Researcher: The target is a DNA-binding transcriptional regulator of the ArsR family: MATDRLTLEDRRYIAARLADGTPYAEIARHLDRPTSTISREVNRNGGPRRYRPELAQRATAARARRRPGVAAPPGPAATDGRDPRAVRGVRDELTAMIAHTGLPPMAARVLTELFTTDAGRLTAAELTGRLRVSPASISKAVADLERQGLLRRERAPRDRRDHYVIDDDVWIRAWVASVRMNLLLAEGTRRAAEVLGPGTPAGGRLQGTSQFLERVMHDMTRTAERWLHEHGAVTAIVAGDEGPTAVLS

The starting minibinder is: MSPLEEIVELIRSGRPISAVFLIEELIRKGKITLEDLFDKLYERVNISVVLERDDGGFKVEITASGDTNPKDFENVVAVFKLFLEMMKSDQ

Predicted starting complex, target first:
């Protein structure tokens, strides 16, 4: 197991994999480090295109010499090398927006933390520490998010603890779920219109609602599919399923 | 065109999201079965799909042959990834 600090050898590995276009999460798995450690390291040292391991090593030593008693904001904030105040501000804003969509407040906080962490993965202990709430609150929020398909549970080969993961395709999956709900409502309002009589005021209203939903959802789906095709983004839906066999669960 | 052929044509034309909505509707209404769909995918696009149910939920294994069009494989994987999410949310 590597120590708490990145070594020069670790930094050289990071540089080589960044040149290959390797995601931070894969680099982190190889080094047996949190992905936030990798993303923070890279972002603090010029970003993925300008990262140089020897310069990063020296910059880290220089930062360690700064006034320790007025040290950088608390490490648990895990801001991937960004300004902690700015990150806290956007996290608070996103949490409020997400909660207004109907998600329970704690689930919104957990989802926001995952969205705004470069690795897109955290353990229960990390969530508990960052959000300063009970493990039971985290467990309940995570179970709710997992049931809704907004995160998944993953066990790393070298970590006995489960990681909660948000995938790159979460926004597509969330949007698909919303479309499905509207299509079901279109079916329900169509049936209600038949029962009440489509020529009546209530029946006519329901039939119009059904027709609107069906038309809009169909057209949105076609537009989304065209966009995904034009941007090569169907690959994001299937990312990680390479080779002649894919196993899904 | 039969419902199964319509699903295949959506997959082959790069419309996996439309395909999954059609699959869900047709299965929910009892118009097709998953076995019928698996057979049609094997026949039409050379893709084998195996579904396993276990205590932890569903597991789907999707296997291509050397004759499989890579785009068809990608679309089928997308379809079943989205389908499994729908099945989980119904619980």
């Amino acid at each position: 197991m590597a120590t708490d600090r990145l070594t020069l050898e670790d930094r050289r590995y990071i540089a080589a994999r960044l040149a290959d276009g390797t995601p931070y999460a894969e680099i982190a798995r190889h080094l047996d480090r949190p992905t936030s450690t990798i993303s923070r390291e890279v972002n603090r040292n010029g970003g993925p295109r300008r990262y140089r391991p020897e310069l990063a090593q020296r910059a880290t030593a220089a930062r360690a010499r700064r006034r320790p008693g007025v040290a950088a904001p608390p490490g648990p904030a895990a801001t991937d090398g960004r300004d902690p105040r700015a990150v806290r501000g956007v996290r608070d804003e996103l949490t409020a927006m997400i909660a207004h969509t109907g998600l329970p407040p704690m689930a919104a906080r957990v989802l926001t933390e995952l969205f705004t962490t470069d690795a897109g993965r955290l353990t229960a202990a990390e969530l508990t520490g960052r959000l300063r709430v009970s493990p039971a609150s985290i467990s309940k929020a995570v179970a709710d998010l997992e049931r809704q398909g907004l995160l998944r549970r993953e066990r790393a080969p070298r970590d006995r603890r489960d990681h909660y993961v948000i995938d790159d395709d979460v926004w597509i999956r969330a949007w698909v779920a919303s479309v499905r709900m509207n299509l079901l409502l279109a079916e329900g309002t169509r049936r209600a219109a038949e029962v009440l009589g489509p020529g009546t005021p209530a029946g006519g209203r329901l039939q119009g609602t059904s027709q609107f939903l069906e038309r809009v959802m169909h057209d949105m789906t076609r537009t989304a599919e065209r966009w995904l095709h034009e941007h090569g983004a169907v690959t994001a839906i299937v990312a990680g399923d390479e080779g002649p066999t894919a196993v899904l669960s | 065109m039969s419902p199964l052929e319509e699903i295949v044509e959506l997959i082959r034309s790069g419309r996996p999201i439309s395909a999954v909505f059609l699959i869900e509707e047709l299965i929910r209404k009892g118009k097709i079965t998953l076995e019928d769909l698996f057979d049609k995918l094997y026949e039409r696009v050379n893709i084998s799909v195996v579904l396993e149910r276990d205590d932890g939920g569903f597991k789907v294994e999707i296997t291509a042959s050397g004759d499989t069009n890579p785009k068809d494989f990608e679309n089928v994987v997308a379809v079943f990834k989205l389908f499994l999410e729908m099945m989980k949310s119904d619980q």

Modeller: All structures and outcomes here are a model's predictions, plausible but not verified by measurement.

Researcher: The first trial is F58->M. Binder F58, on a strand, only grazes target L248 and S249. Is the variant predicted to be less sticky?

Modeller: No, about equally sticky, so the starting design remains the parent, the design each trial builds on. Methionine grazes the same residues, suggesting that this side chain contributes little directly.

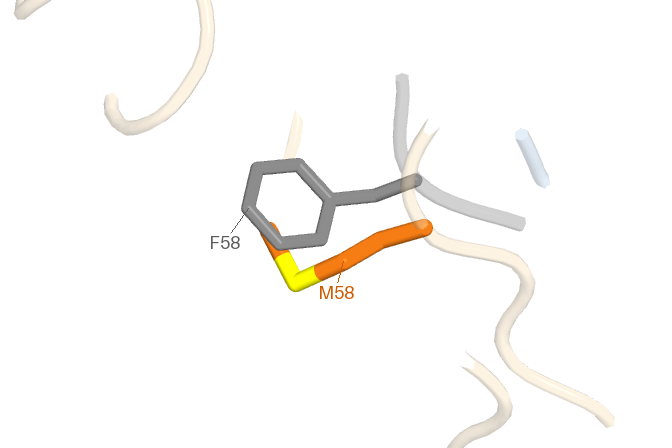
F58->M, with the old side chain gray and the new one orange; target residues, blue in close-ups, are too distant to appear here. The close-ups each come from a single predicted structure, whose polar contacts are dashed; the text follows the consensus of the predictions, so the two can differ.

Researcher: In R15->H + P16->A + F58->T, binder R15 rests against target R222 and forms a salt bridge with E225, while P16 and F58 are peripheral. Does predicted binding improve?

Modeller: No, it worsens, and the parent stays. Histidine hydrogen-bonds to target E225 without the salt bridge. Losing that charge pair may matter, as may losing proline's rigidity.

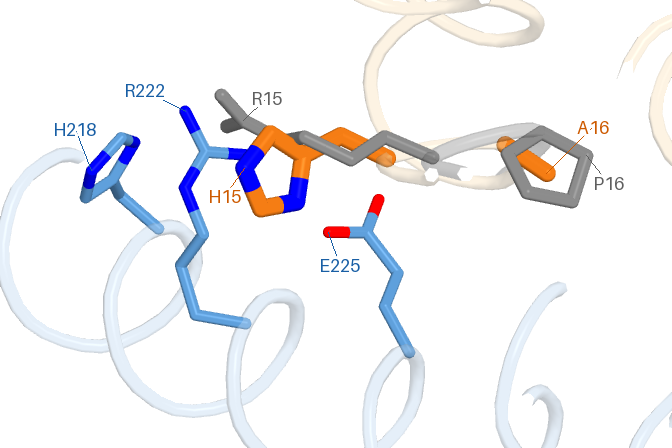
R15->H and P16->A near target H218, R222 and E225.

Researcher: Take R15->K + E24->H + I62->L. Binder R15 and E24 form salt bridges with target E225 and R180, and I62 pairs its backbone with target A246. Which is predicted to bind more strongly, variant or parent?

Modeller: The parent, by far, so we keep it. The variant cannot be placed reliably on the target. Removing the negative charge facing target R180 could contribute, but no mutation is isolated.

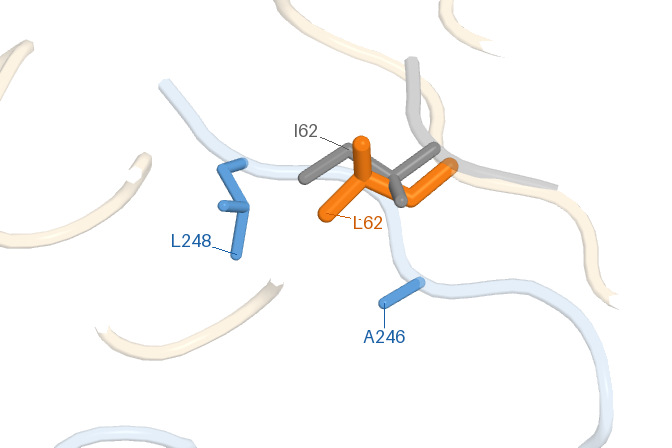
I62->L beside target A246 and L248.

Researcher: In E61->Y + V77->A + K88->L, binder E61 touches target T245, V77 lies against A246 and L248, and K88 hydrogen-bonds to the S249 backbone. Harmful or helpful?

Modeller: Very harmful in the prediction, and we discard it. The binder shifts, Y61 and L88 find no lasting partners, and A77 meets target V238 instead. All three supports for the target's terminal strand change together, which probably loosens that side.

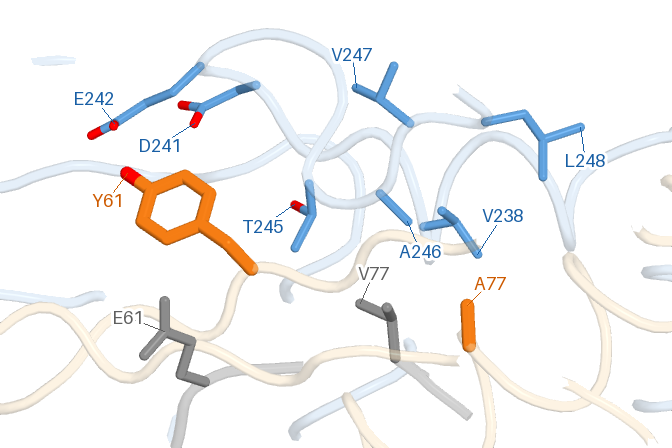
V77->A and E61->Y near target V238 and T245 through L248.

Researcher: Consider S18->M + T63->V + M86->Y. Binder S18 hydrogen-bonds to target E225 through backbone and side chain, T63 skims P244 and T245, and M86 contacts R180. Is this expected to be less sticky?

Modeller: Yes, so the parent stands. Y86 still lies against target R180. M18 reaches target T221 but cannot replace serine's side-chain hydrogen bond, and binder E85 loses its salt bridge to target R173. Either loss might contribute.

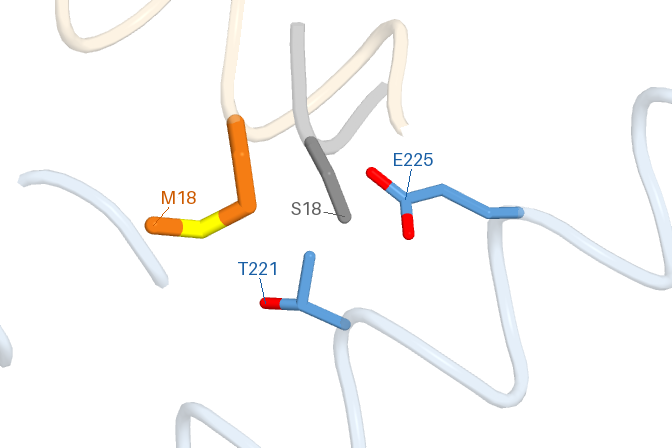
S18->M beside target T221 and E225.

Researcher: For K29->R + F73->R, binder K29 forms a salt bridge with target E187, near R190, and F73 leans on target P244 and T245. Does modelled binding improve?

Modeller: No, it gets much worse, and we keep neither. R29 preserves the salt bridge, but R73 has no stable partner. The binder moves, breaking the backbone pairing of its V60 with target L248. I suspect the charge replacing a hydrophobic ring.

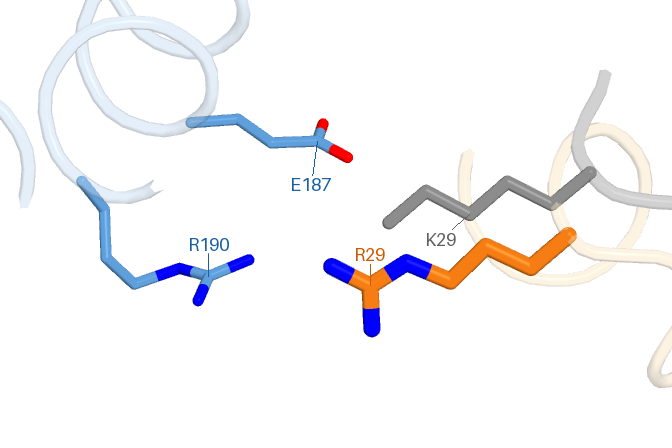
K29->R with target E187 and R190.

Researcher: F73->A alone removes that ring from target P244 and T245. How does it rank against the parent?

Modeller: The parent is predicted to bind more strongly and stays. Alanine scarcely reaches target P244, and binder A64 and L84 also lose some packing. The ring's bulk probably helps seat the target's strand.

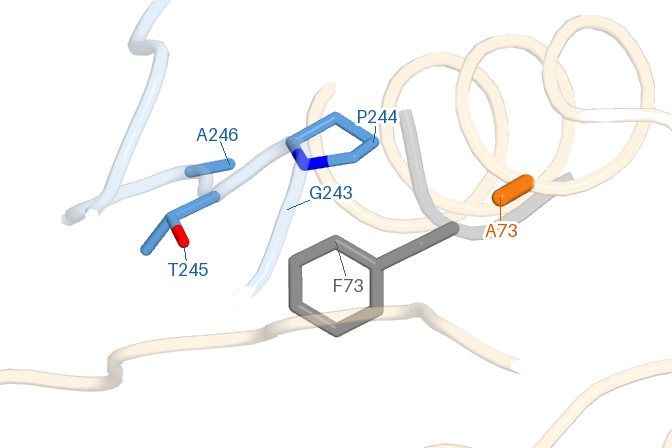
F73->A beside target G243 through A246.

Researcher: With M86->F, the old methionine lies against target R180, and its backbone hydrogen-bonds to that arginine. Is the mutation harmful or helpful?

Modeller: Helpful, by the prediction, and it enters the parent. The hydrogen bond goes, but phenylalanine covers target V176 as well as R180. A broad ring likely suits this helix surface, burying the valine and the arginine's nonpolar stem.

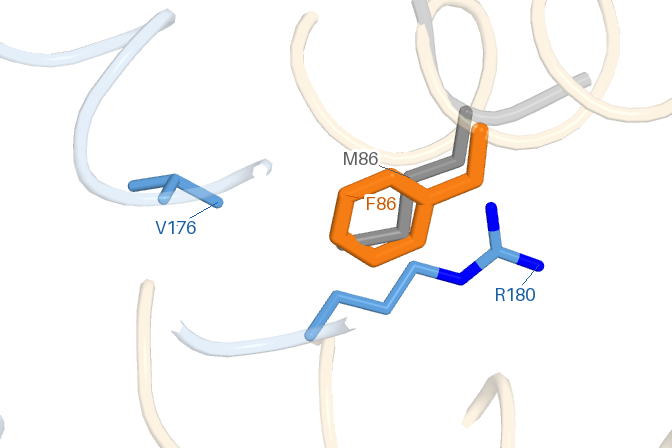
M86->F against target V176 and R180.

Researcher: In F21->L + I62->L + L84->Q, binder F21 spans target V176, V179, R180, L183 and T221. I62 pairs with target A246, and L84 touches L248. Does predicted stickiness fall?

Modeller: Yes, so the parent is unchanged. L62 keeps the backbone pairing, but L21 no longer reaches target V176 or T221, and Q84 only brushes L248. Reduced hydrophobic coverage at either spot is a reasonable explanation.

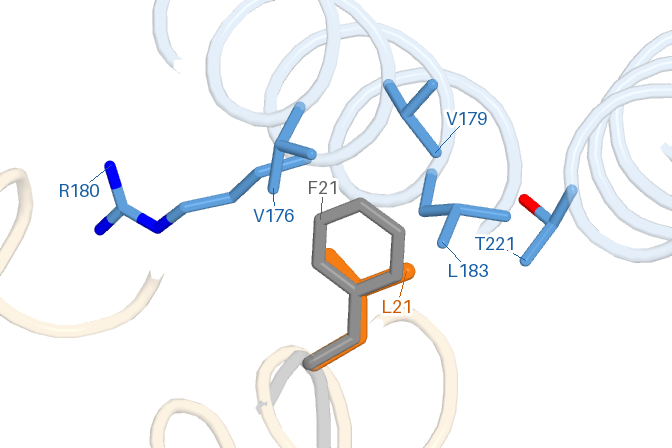
F21->L among target V176, V179, R180, L183 and T221, with the old binder overlaid on the new pose.

Researcher: Take S18->P + I62->A + E85->F. Binder S18 hydrogen-bonds to target E225, I62 pairs with A246, and E85 now hardly touches R173. Is binding expected to improve?

Modeller: No, it is far worse, with no trustworthy placement, and we drop it. Proline lacks both serine's hydroxyl and its backbone NH, while alanine removes bulk from the binder's strand. Either could be responsible.

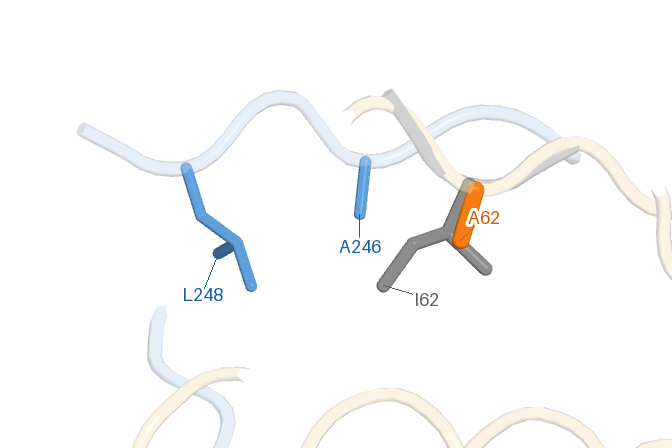
I62->A near target A246 and L248, with the variant overlaid on the parent's pose.

Researcher: S18->N + F58->Y + E85->L changes the same partner of target E225, plus binder residues that graze target L248 and R173. Which ranks higher, variant or parent?

Modeller: The parent is predicted to bind far more strongly and remains. The variant has no dependable pose. Asparagine may fit target E225 less well than serine, though the three mutations cannot be separated.

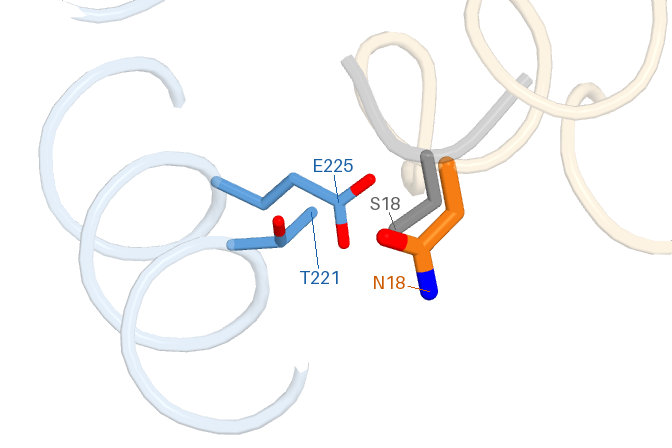
S18->N near target T221 and E225.

Researcher: In P16->Q + V60->A + F73->H, binder P16 skims target E225, V60 pairs its backbone with L248, and F73 rests on P244 and T245. Harmful or helpful?

Modeller: Predicted to be very harmful, so none is kept. No convincing complex emerges. Histidine's polarity fits the idea that binder position 73 needs hydrophobic bulk, but alanine, a poorer strand former than valine, could also hurt.

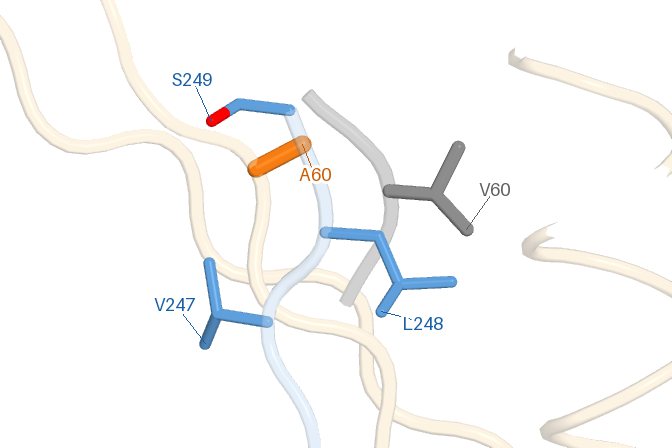
V60->A near target V247, L248 and S249, with the variant overlaid on the parent's pose.

Researcher: For V60->I + G66->P + A78->Y, binder V60 pairs with target L248, loop residue G66 has no regular partner, and A78 touches target I237. Is the modelled binder less sticky?

Modeller: No, stickier, and all three join the parent. I60 keeps the pairing, and P66 meets target E242 and G243. Y78 reaches target L228 and A233 and hydrogen-bonds to D169. The tyrosine may fill spare room and the proline may stiffen the loop, but neither is tested alone.

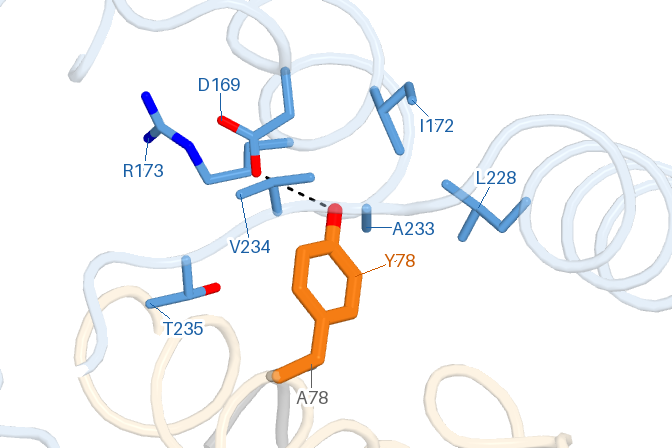
A78->Y among target D169, L228, A233 and their neighbours.

Researcher: In I17->H + P66->V, binder I17 nestles among target V176, T221, E225 and L228, while P66 touches E242 and G243. Does predicted binding improve?

Modeller: No, it falls sharply, and the parent stays. The variant's position becomes uncertain. A polar ring probably suits that largely hydrophobic pocket poorly, although the loop change may contribute.

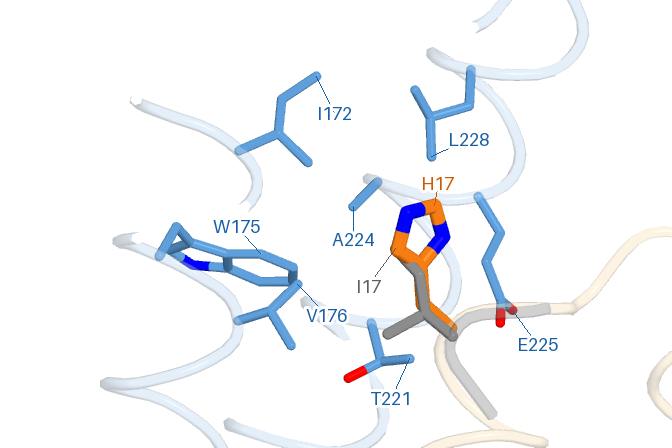
I17->H near target V176, T221, E225 and L228, with the variant overlaid on the parent's pose.

Researcher: I60->L changes the binder residue whose backbone pairs with target L248. Which version is expected to bind more strongly?

Modeller: Neither; they look equivalent, so isoleucine stays. Leucine preserves the pairing. Because that contact runs through the backbone, a similarly sized hydrophobic side chain can probably serve equally well.

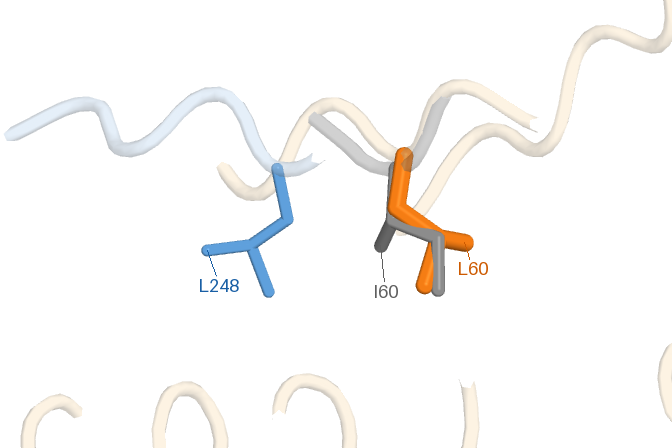
I60->L beside target L248.

Researcher: In G57->D + I62->L, binder G57 makes no lasting target contact, and I62 pairs with target A246. Is this harmful or helpful?

Modeller: Helpful in the model, and both go into the parent. L62 keeps the pairing and adds packing against target L248, while binder E74 gains a hydrogen bond to target T235. D57 stays clear of the target. Leucine may fit better, but it also appears in two weaker variants with other mutations, so its share is uncertain.

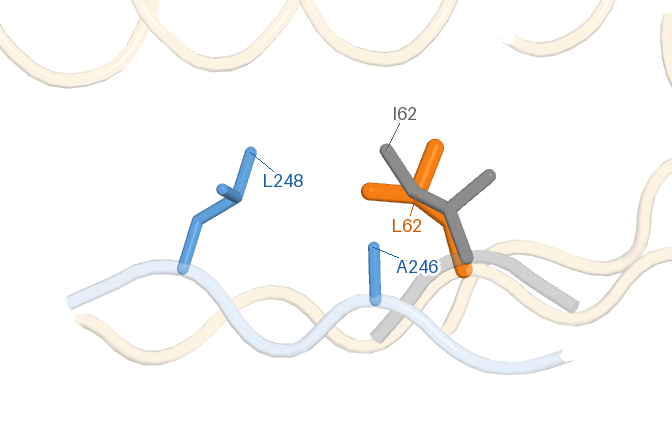
I62->L with target A246 and L248.

Researcher: Consider I60->V + L62->E. These binder residues pair with target L248 and A246 respectively, and L62's side chain also touches L248. Does predicted stickiness drop?

Modeller: Yes, greatly, so the parent holds. The binder shifts, and its positions 60, 62 and 64 all lose their backbone pairing. Valine supports that pairing in earlier designs, so the likelier cause is glutamate's charge beside the target's hydrophobic strand.

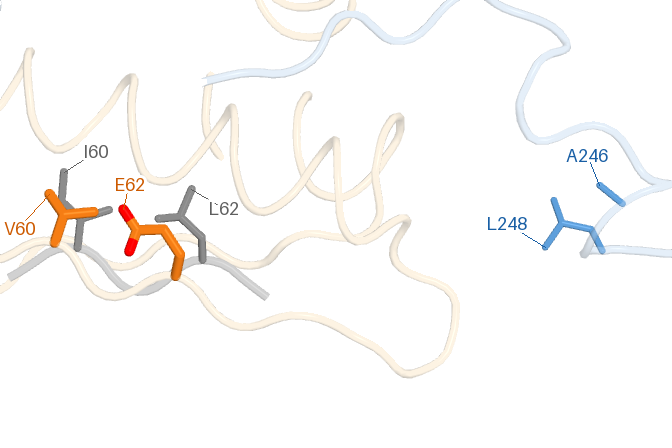
L62->E and I60->V near target A246 and L248.

Researcher: E85->Y replaces a binder glutamate that, in this parent, forms a salt bridge with target R173. Does it improve modelled binding?

Modeller: No, binding looks worse, and glutamate stays. Tyrosine lies against target G149 and R173 but cannot pair charges, and binder E74 loses its hold on target T235. The added packing apparently fails to repay those losses.

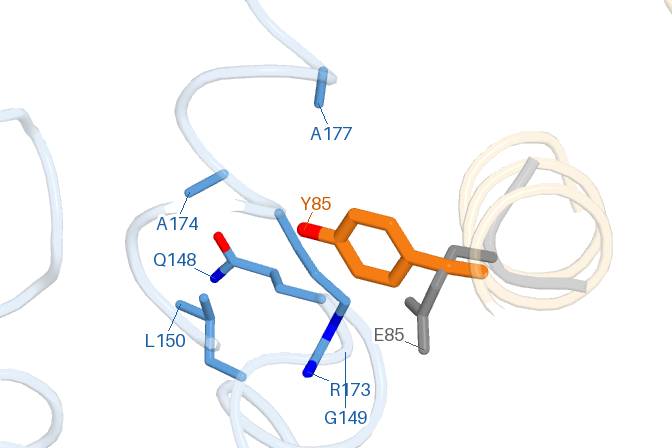
E85->Y near target G149, R173 and their neighbours.

Researcher: Which design is best overall?

Modeller: The one carrying G57->D + V60->I + I62->L + G66->P + A78->Y + M86->F. It is predicted to bind far better than the start, with a confidently modelled interface: MSPLEEIVELIRSGRPISAVFLIEELIRKGKITLEDLFDKLYERVNISVVLERDDGDFKIELTASPDTNPKDFENVVYVFKLFLEFMKSDQ

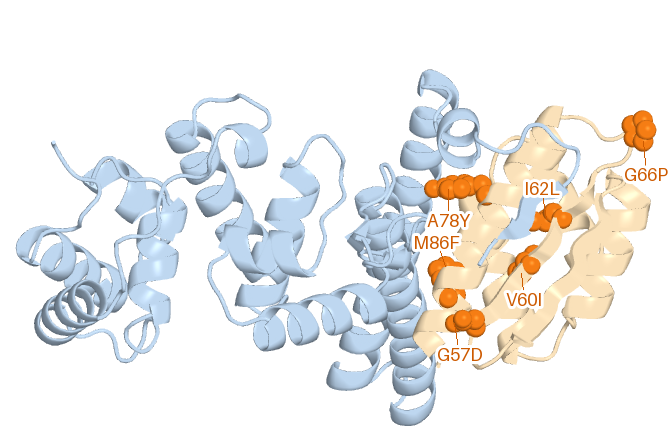
The final complex, with the target pale blue, the binder pale orange and the mutated side chains as orange spheres.

Researcher: What does this target want from a binder?

Modeller: The predictions favor a binder strand that pairs, through positions 60, 62 and 64, with target L248, A246 and P244. Isoleucine or leucine suits 60, and the best design has leucine at 62. Binder F73, V77 and L84 support that target strand with hydrophobic packing, while Y78 now lies against target V234, I237 and V238.

On the target's helices, they favor hydrophobic bulk at binder I17, F21 and F86, all around target V176. Polar partners border this patch: binder R15 and S18 for target E225, E24 and D90 for R180, R28 and K29 for E187, K81 for D169, and E85 for R173.

They argue against charge at binder 62 or 73, shrinking 21 or 73, a polar residue at 17, and replacing S18 or E85. Single mutations directly support the phenylalanines at 73 and 86, the glutamate at 85 and the tolerance at 60. The rest is inferred from combined mutations or contacts alone.